# Tuning an antibody against a bacterial copper chaperone

The target is a copper chaperone from Pseudomonadota: MMQFQVEGMSCNHCVGAITRAVKQVDPDARVSADIAAQAVSVEADADVQEVREAIEAAGYPVKG

The starting binder is an antibody Fv: VH: QVQLVQSGAEVKKPGASVKVSCKASGYTFDGYFMNWVRQAPGQGLEWMGDIEIFIEMIQYDKKFQGRVTMTRDTSISTAYMELSRLRSDDTAVYYCARLVPVPGSLFGMDVWGQGTTVTVSS VL: DIQMTQSPSFLSASVGDRVTITCRASQGVSKSLAWYQQKPEKAPKRLIYAISNLQSGVPSRFSGSGSGTEFTLTISSLQPEDFATYYCQQSYSDPITFGQGTKLEIK

Predicted starting complex, target first:
Amino acid sequence: MMQFQVEGMSCNHCVGAITRAVKQVDPDARVSADIAAQAVSVEADADVQEVREAIEAAGYPVKG
Amino acid sequence: QVQLVQSGAEVKKPGASVKVSCKASGYTFDGYFMNWVRQAPGQGLEWMGDIEIFIEMIQYDKKFQGRVTMTRDTSISTAYMELSRLRSDDTAVYYCARLVPVPGSLFGMDVWGQGTTVTVSS
Amino acid sequence: DIQMTQSPSFLSASVGDRVTITCRASQGVSKSLAWYQQKPEKAPKRLIYAISNLQSGVPSRFSGSGSGTEFTLTISSLQPEDFATYYCQQSYSDPITFGQGTKLEIK
């Protein structure tokens, strides 16, 4: 289980864009998001750095 | 050039269903959201819901939940909106509009279809 | 739901006038605010996105400003082709919502 703090996730469109980006790395990934906490949880077989880079490439900076 | 072309006008009786198509061209269809917005005669714009084309992630405005279905066929770059159990106050022009998947949806809906008039009358 | 309220709902003005349309959100919408122009029998056309960014091809007489919950669309010198209905729209929070519209008529 990977967990990420993100910036700018205000709506379900943001959740959808992040989910899309993660599934381009691993189509079988499971993604859940908490907009209030600005948190994304990912279950995937991909490398955590690859997933982080995908989220950032979608326009959502990832905090430490 | 980016273009959204919708199916033609429909006349329906109360209780029927209508399915409107929206064919996209000139861009990567599964790179965007497709939104559906309607406008009753003389009225403003009303968001109905959207679909993220790649993962088929869908959300509806609660006003339409239970009556609306949004789908897509990526092989022909086409999105669909179906509204069931039609009533006279569903008479409107129905638009598809793409939404750019950026943080905060800052760009709004940059390209719109021409609209599909649906008339519901007894 | 975030309600978007435009004022005025109807405006009559002369060619050359400066026109301002106001949009109020019931909650903060950050920068997720767009303006659309709709002419009779046509689909809406995006004029401005992210509060103040002018869509390519839109005349420079159009501008947007505001922050938080209050936003304005300004036409600095009204032209005959500007008669239309104008809508603001927030996309910060679901559902996406529009203002009720401002119908602008040219005298």

The site centers on a target helix running from Asn12 to Gln24, with Ser10 and Cys11 in the preceding loop and Ala57 to Tyr60 nearby. Antibody residues carry H: or L: for the heavy or light chain, and target residues have no prefix. Numbering is sequential along each chain.

All structures and binding outcomes here come from computation, not measurement. Each variant is made from the working design, the best so far, which changes only when a variant improves on it.

## 1. H:Asp30→Thr

H:Asp30, in CDR-H1, hydrogen-bonds to Arg20 through its backbone. The threonine variant is predicted to bind about equally well. The bond survives, probably because it does not need the aspartate side chain.

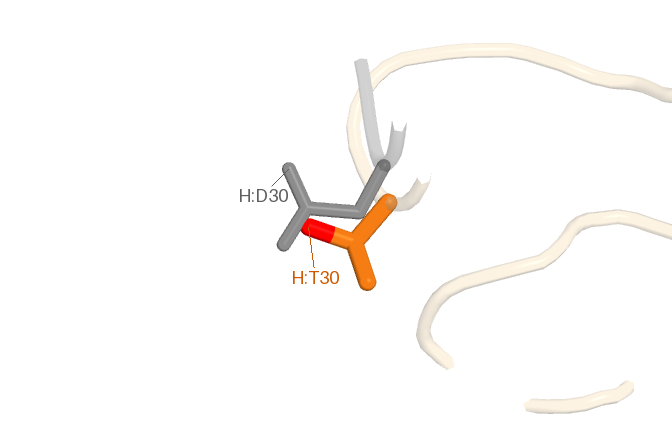
H:Asp30→Thr, with the old side chain gray and the new one orange; target residues, blue in close-ups, are too distant to appear here. The close-ups each come from a single predicted structure, whose polar contacts are dashed; the description keeps to bonds found in a majority of the models.

## 2. H:Gly31→Asp

H:Gly31 only grazes Arg20. With aspartate here, the complex is expected to be about as stable as before. A salt bridge to Arg20 forms, but the cost of pulling both charges from water may cancel its benefit.

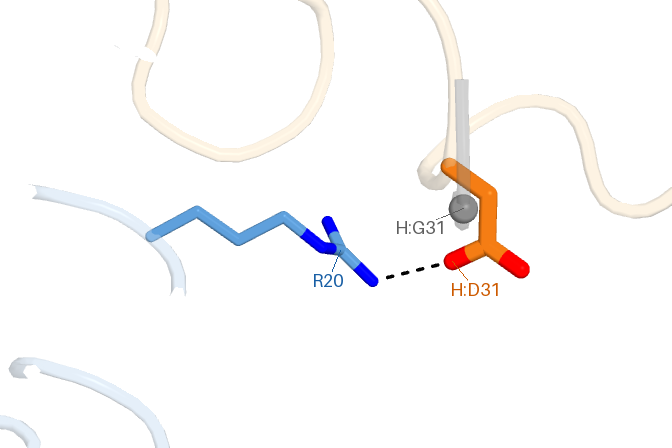
H:Gly31→Asp beside Arg20.

## 3. H:Phe54→Trp, H:Ser105→Asp and L:Asp94→Thr

H:Phe54 rests against Arg20 and Gln24, H:Ser105 brushes Cys11 and His13, and L:Asp94 contacts and hydrogen-bonds to Asn12. Together, the mutations leave the predicted interaction about as strong.

Tryptophan adds contact with Lys23, but H:Asp105 has no steady partner, threonine loses the Asn12 bonds, and H:Glu52 stops packing against Arg20. Gains and losses may offset each other.

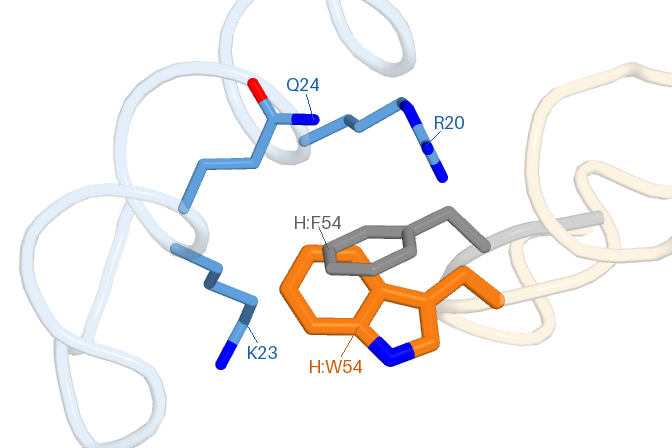
H:Phe54→Trp with Arg20, Lys23 and Gln24.

## 4. L:Asp94→Ser

L:Asp94, in CDR-L3, bonds to both the backbone and side chain of Asn12. Serine is likely neutral for predicted binding. It only skims Asn12 and His13, suggesting that those bonds are dispensable in this design.

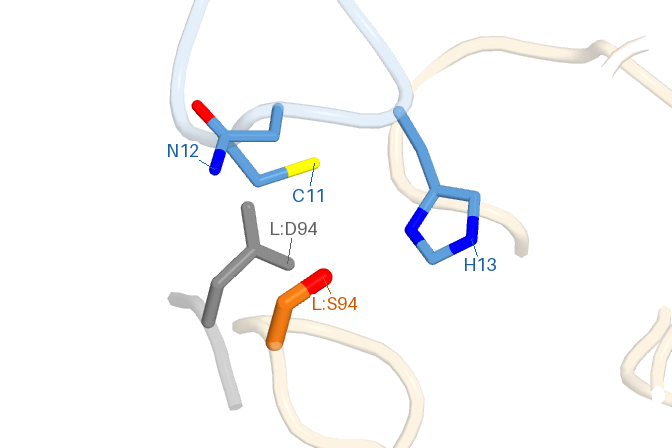
L:Asp94→Ser with Cys11, Asn12 and His13.

## 5. H:Phe54→His, H:Leu99→Ile and H:Pro101→Gln

H:Phe54 lies against Arg20 and Gln24, H:Leu99 meets His13, and H:Pro101 just reaches Ala17. This variant is predicted to bind worse. It cannot be placed reliably on the target, so contacts cannot explain the loss.

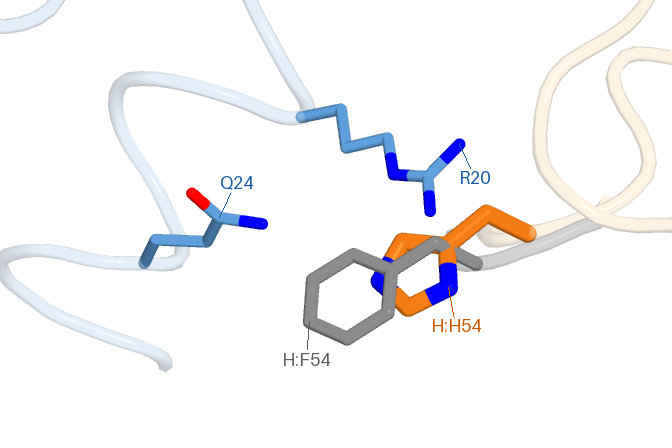
H:Phe54→His with Arg20 and Gln24.

## 6. H:Gly31→Glu

H:Gly31, at the fringe of Arg20, now receives a longer acid. The modelled complex is about as stable as before. Glutamate lies against Arg20, but as with aspartate, extra contact here seems to add little.

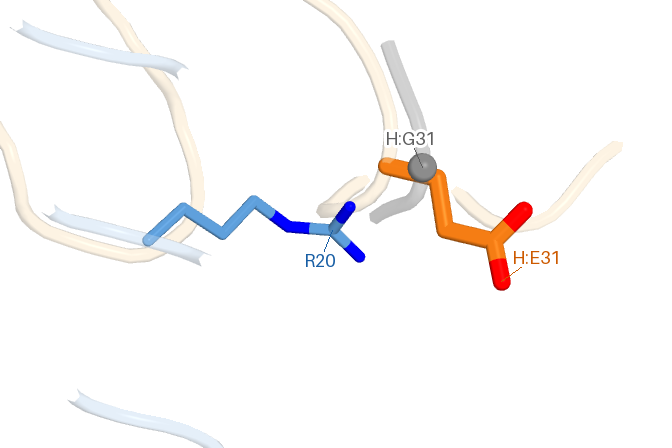
H:Gly31→Glu beside Arg20.

## 7. H:Gly104→Glu and L:Tyr92→Ile

H:Gly104 lightly touches Gly8, Ser10, Cys14 and Tyr60. L:Tyr92 rests on Ser10 and bonds to it through its own backbone. The pair leaves computed binding essentially unchanged.

Glutamate grazes Ser10, while isoleucine keeps the packing without the bond. H:Phe107 gains contact with His13 and Cys14, and L:Asp94 loses its bond to the Asn12 backbone, perhaps an even trade.

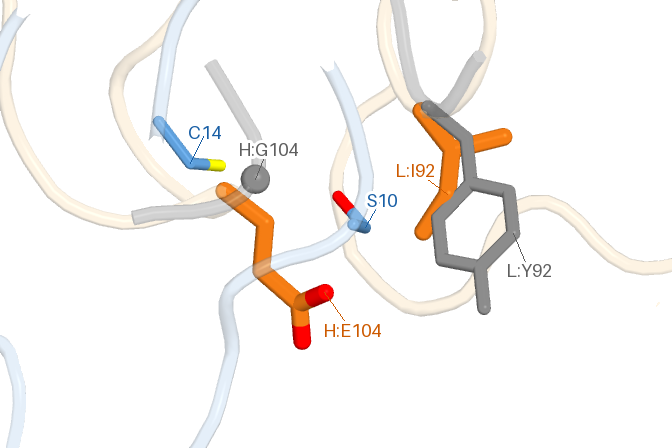
L:Tyr92→Ile and H:Gly104→Glu with Ser10 and Cys14.

## 8. H:Glu56→Gly, H:Met57→Leu and L:Asp94→Ala

H:Glu56 has no lasting target contact, H:Met57 covers Val15 and Gly16, and L:Asp94 bonds to Asn12. The combination is predicted to be detrimental to binding. No dependable arrangement of the complex emerges, and no single mutation can be blamed.

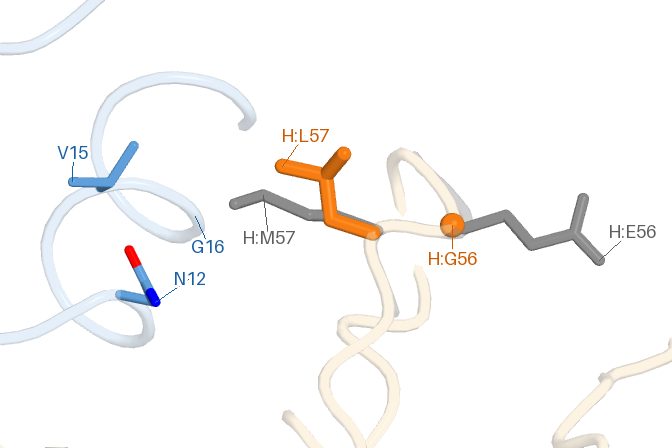
H:Met57→Leu and H:Glu56→Gly overlaid on the earlier design's pose, with Asn12, Val15 and Gly16.

## 9. H:Gly104→Pro and H:Ser105→Gly

In CDR-H3, H:Gly104 skims Gly8, Ser10, Cys14 and Tyr60, and H:Ser105 skims Cys11 and His13. The variant is predicted to bind better and becomes the working design.

Neither new residue holds a target contact, and H:Pro103 loses its packing against Gly59, so contacts do not explain the gain. A rigid proline beside a flexible glycine may favor a suitable turn.

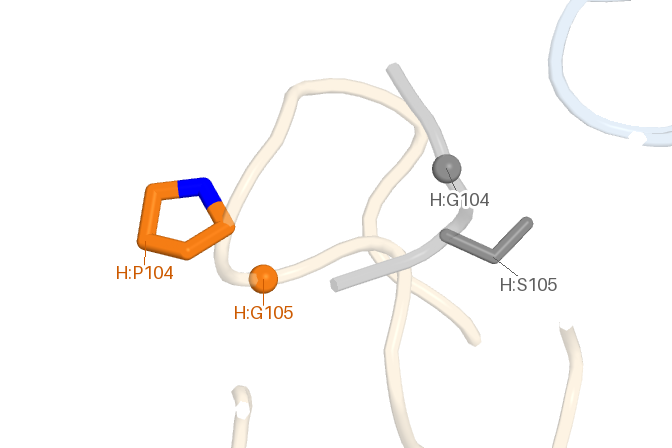
H:Gly104→Pro and H:Ser105→Gly, with the old binder overlaid on the new pose.

## 10. H:Pro101→Lys, H:Val102→Leu and L:Asp94→Thr

H:Pro101 brushes Ala17 and Tyr60, H:Val102 brushes Ala58, and L:Asp94 bonds to Asn12. These mutations greatly weaken the predicted interaction.

The variant's placement is too uncertain to assign contacts. Since L:Thr94 is tolerated in variant 3, suspicion falls on the CDR-H3 pair, where losing proline might reshape the loop.

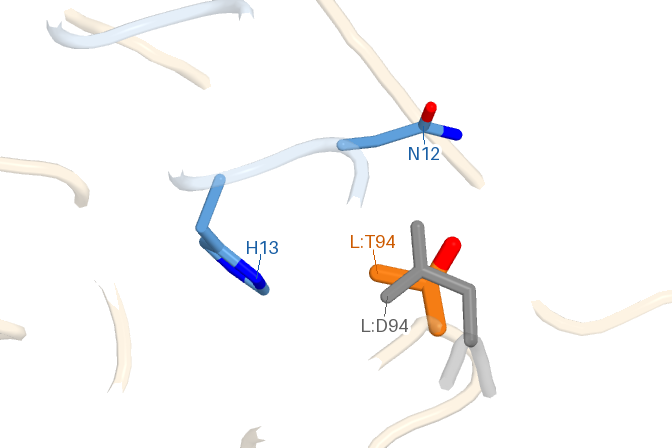
L:Asp94→Thr overlaid on the earlier design's pose, with Asn12 and His13.

## 11. H:Met57→Phe

H:Met57, in CDR-H2, sits over Val15 and Gly16. Phenylalanine is predicted to benefit binding and is carried forward.

The ring keeps those contacts and reaches Asn12, while framework residue H:Trp47 gains contact with His13. Because Gly16 has no side chain, the helix may offer a flat patch that suits a rigid ring.

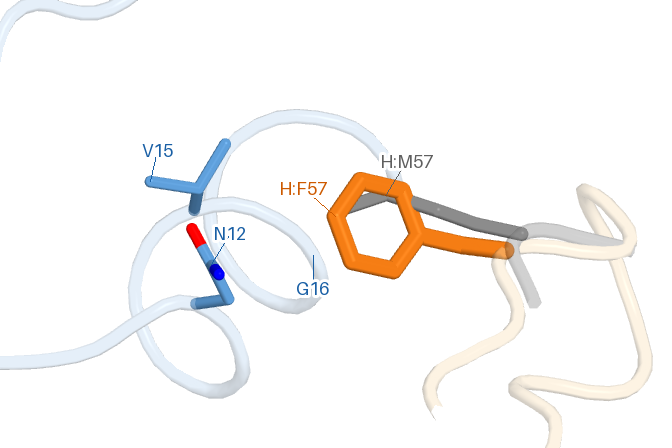
H:Met57→Phe with Asn12, Val15 and Gly16.

## 12. H:Gly108→Ser

H:Gly108, in CDR-H3, makes no consistent target contact. With serine, the complex is expected to be more stable, and the mutation joins the working design.

Serine has no steady partner either, and packing is lost between H:Trp47 and His13 and between H:Phe107 and Cys14. The contacts offer no explanation, though serine might restrain the loop.

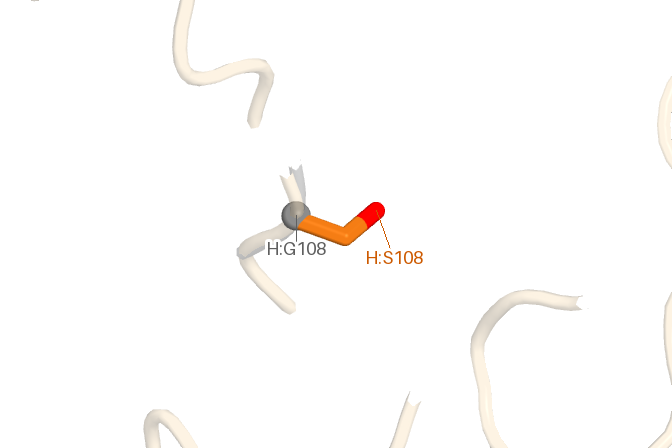
H:Gly108→Ser, with no target residue near enough to draw.

## 13. H:Phe33→Trp, H:Phe57→Tyr and L:Ser93→Pro

H:Phe33 presses on His13 and Gly16, H:Phe57 spans Asn12, Val15 and Gly16, and L:Ser93 grazes Ser10 and Cys11. The set weakens the modelled interaction.

Tryptophan keeps only His13, tyrosine keeps only Gly16, and proline has no steady contact. L:Tyr92 loses its Ser10 bond, although H:Gln59 gains a bond to Asn12 and H:Phe107 meets Cys11 and Cys14. Poorer coverage of the helix may matter, but the mutations' effects cannot be separated.

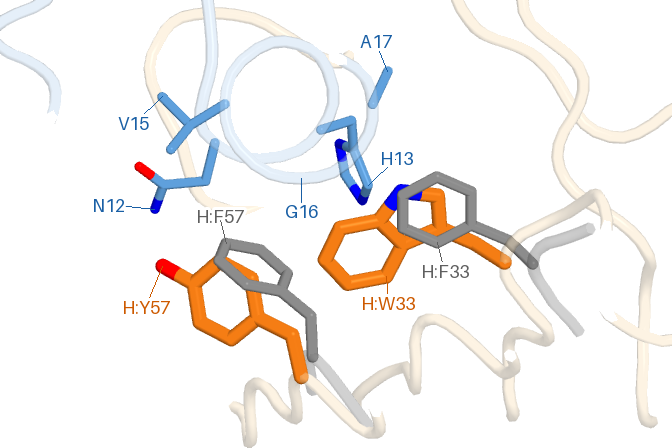
H:Phe33→Trp and H:Phe57→Tyr with Asn12, His13, Val15, Gly16 and Ala17.

## 14. H:Phe33→Tyr, H:Asp50→Ile and L:Ser93→Tyr

H:Phe33 covers His13 and Gly16, H:Asp50 contacts and hydrogen-bonds to His13, and L:Ser93 skims Ser10 and Cys11. The combination is predicted to be highly detrimental.

Isoleucine loses hold of His13, and the H:Gln59 bond to His13 disappears too. H:Tyr33 bonds to the backbone of His13 and Ala17, the L:Ser91 backbone bonds to His13, and L:Tyr93 stays peripheral. Losing the histidine's acidic partner is a plausible cause, though that mutation is not tested alone.

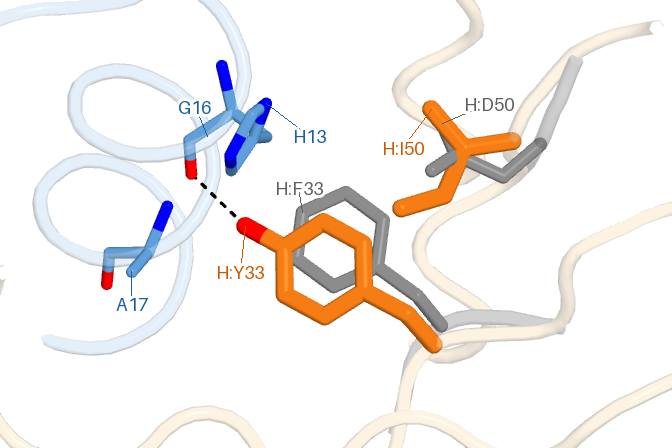
H:Phe33→Tyr and H:Asp50→Ile with His13, Gly16 and Ala17.

## 15. H:Phe54→Leu

H:Phe54 now leans on Arg20 and Lys23. The leucine variant is predicted to bind about equally well. It keeps only the Arg20 contact, suggesting that a nonpolar side chain suffices without a ring.

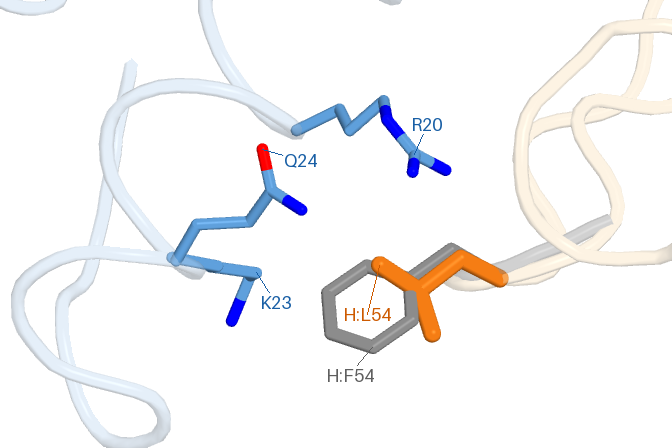
H:Phe54→Leu with Arg20, Lys23 and Gln24.

## 16. H:Ile55→Asp

H:Ile55 nestles among Thr19, Arg20 and Lys23. With aspartate, the complex is expected to be far less stable.

Aspartate hardly reaches Thr19 and Lys23. H:Glu52 loses its salt bridge to Arg20, and both it and H:Phe54 stop packing there. Arginine and lysine have long hydrocarbon stems beneath their charged tips, so this spot probably needs nonpolar bulk more than an opposite charge.

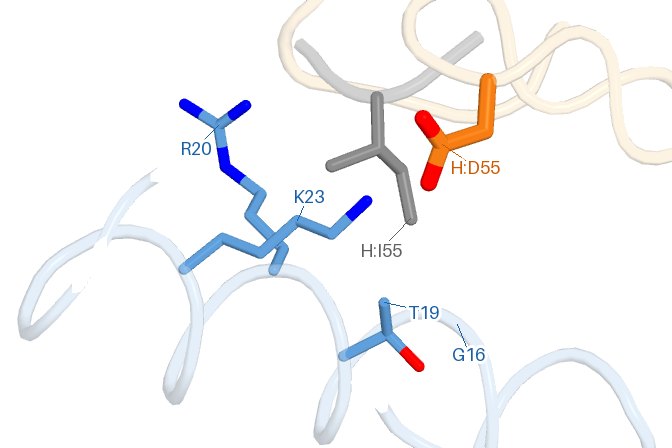
H:Ile55→Asp with Gly16, Thr19, Arg20 and Lys23.

## 17. H:Asp30→Tyr

H:Asp30 still makes its backbone bond to Arg20. Tyrosine weakens the predicted interaction, losing the bond and merely grazing Arg20. Since threonine preserves the bond, the likely problem is bulk shifting the backbone rather than loss of charge.

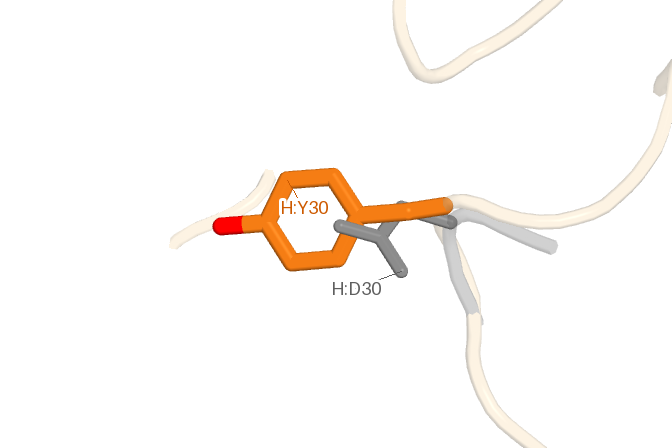
H:Asp30→Tyr, with no target residue near enough to draw.

## 18. H:Phe33→Trp, H:Leu99→Met and L:Tyr92→Gly

H:Phe33 lies on His13 and Gly16, H:Leu99 on His13, and L:Tyr92 on Ser10. Together, the mutations are predicted to benefit binding, and all are kept.

Tryptophan retains both contacts, methionine only brushes His13, and glycine keeps the backbone bond to Ser10. H:Trp47 regains His13. Repacking around the histidine may help, but no mutation earns sole credit, and H:Trp33 also appears in the poorer variant 13.

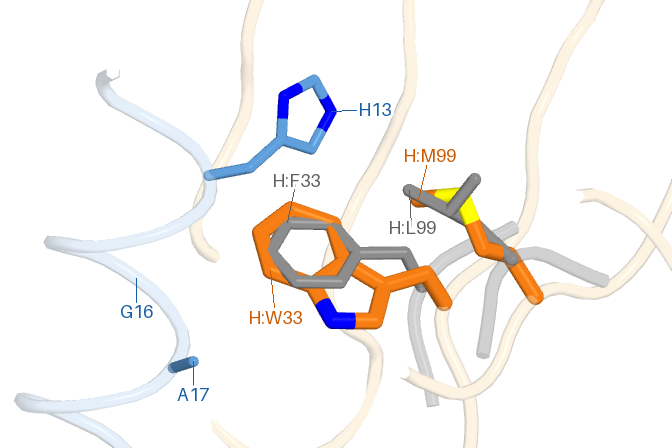
H:Phe33→Trp and H:Leu99→Met with His13, Gly16 and Ala17.

## The final design

Variant 18 is the best overall: VH: QVQLVQSGAEVKKPGASVKVSCKASGYTFDGYWMNWVRQAPGQGLEWMGDIEIFIEFIQYDKKFQGRVTMTRDTSISTAYMELSRLRSDDTAVYYCARMVPVPPGLFSMDVWGQGTTVTVSS VL: DIQMTQSPSFLSASVGDRVTITCRASQGVSKSLAWYQQKPEKAPKRLIYAISNLQSGVPSRFSGSGSGTEFTLTISSLQPEDFATYYCQQSGSDPITFGQGTKLEIK

It carries H:Phe33→Trp, H:Met57→Phe, H:Leu99→Met, H:Gly104→Pro, H:Ser105→Gly, H:Gly108→Ser and L:Tyr92→Gly. It is predicted to bind far better than the starting design, with moderate confidence in the modelled interface.

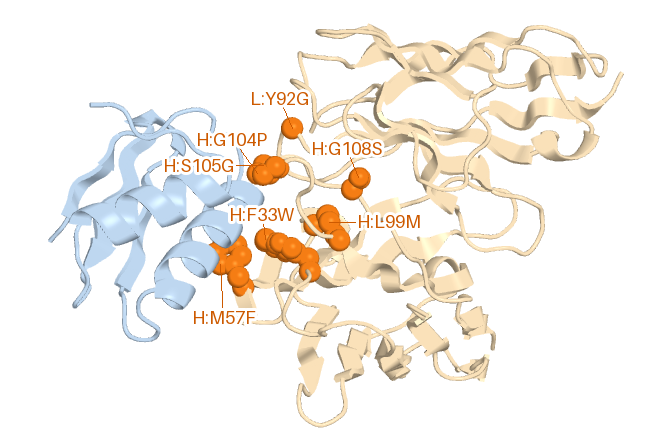
The final complex, with the target pale blue, the binder pale orange and changed side chains as orange spheres.

## What this target wants

The predictions favor enclosing His13 with nonpolar side chains (H:Trp33, H:Trp47, H:Phe107 and L:Ile96) while giving it hydrogen-bond partners (H:Asp50 and H:Gln59). Along the helix, they favor phenylalanine at H:57 over Val15 and Gly16, and nonpolar bulk at H:55. Arg20 is held by the H:Glu52 salt bridge and the backbone of a compact residue at H:30. In CDR-H3, the H:Pro104 and H:Gly105 pair and H:Ser108 help, possibly through loop shape.

There is latitude at H:31, among nonpolar residues at H:54, and among small polar ones at L:94. The predictions argue against aspartate at H:55 and tyrosine at H:30. Less directly, they warn against removing the acid at H:50 or changing H:Pro101, mutations seen only in unfavorable combinations.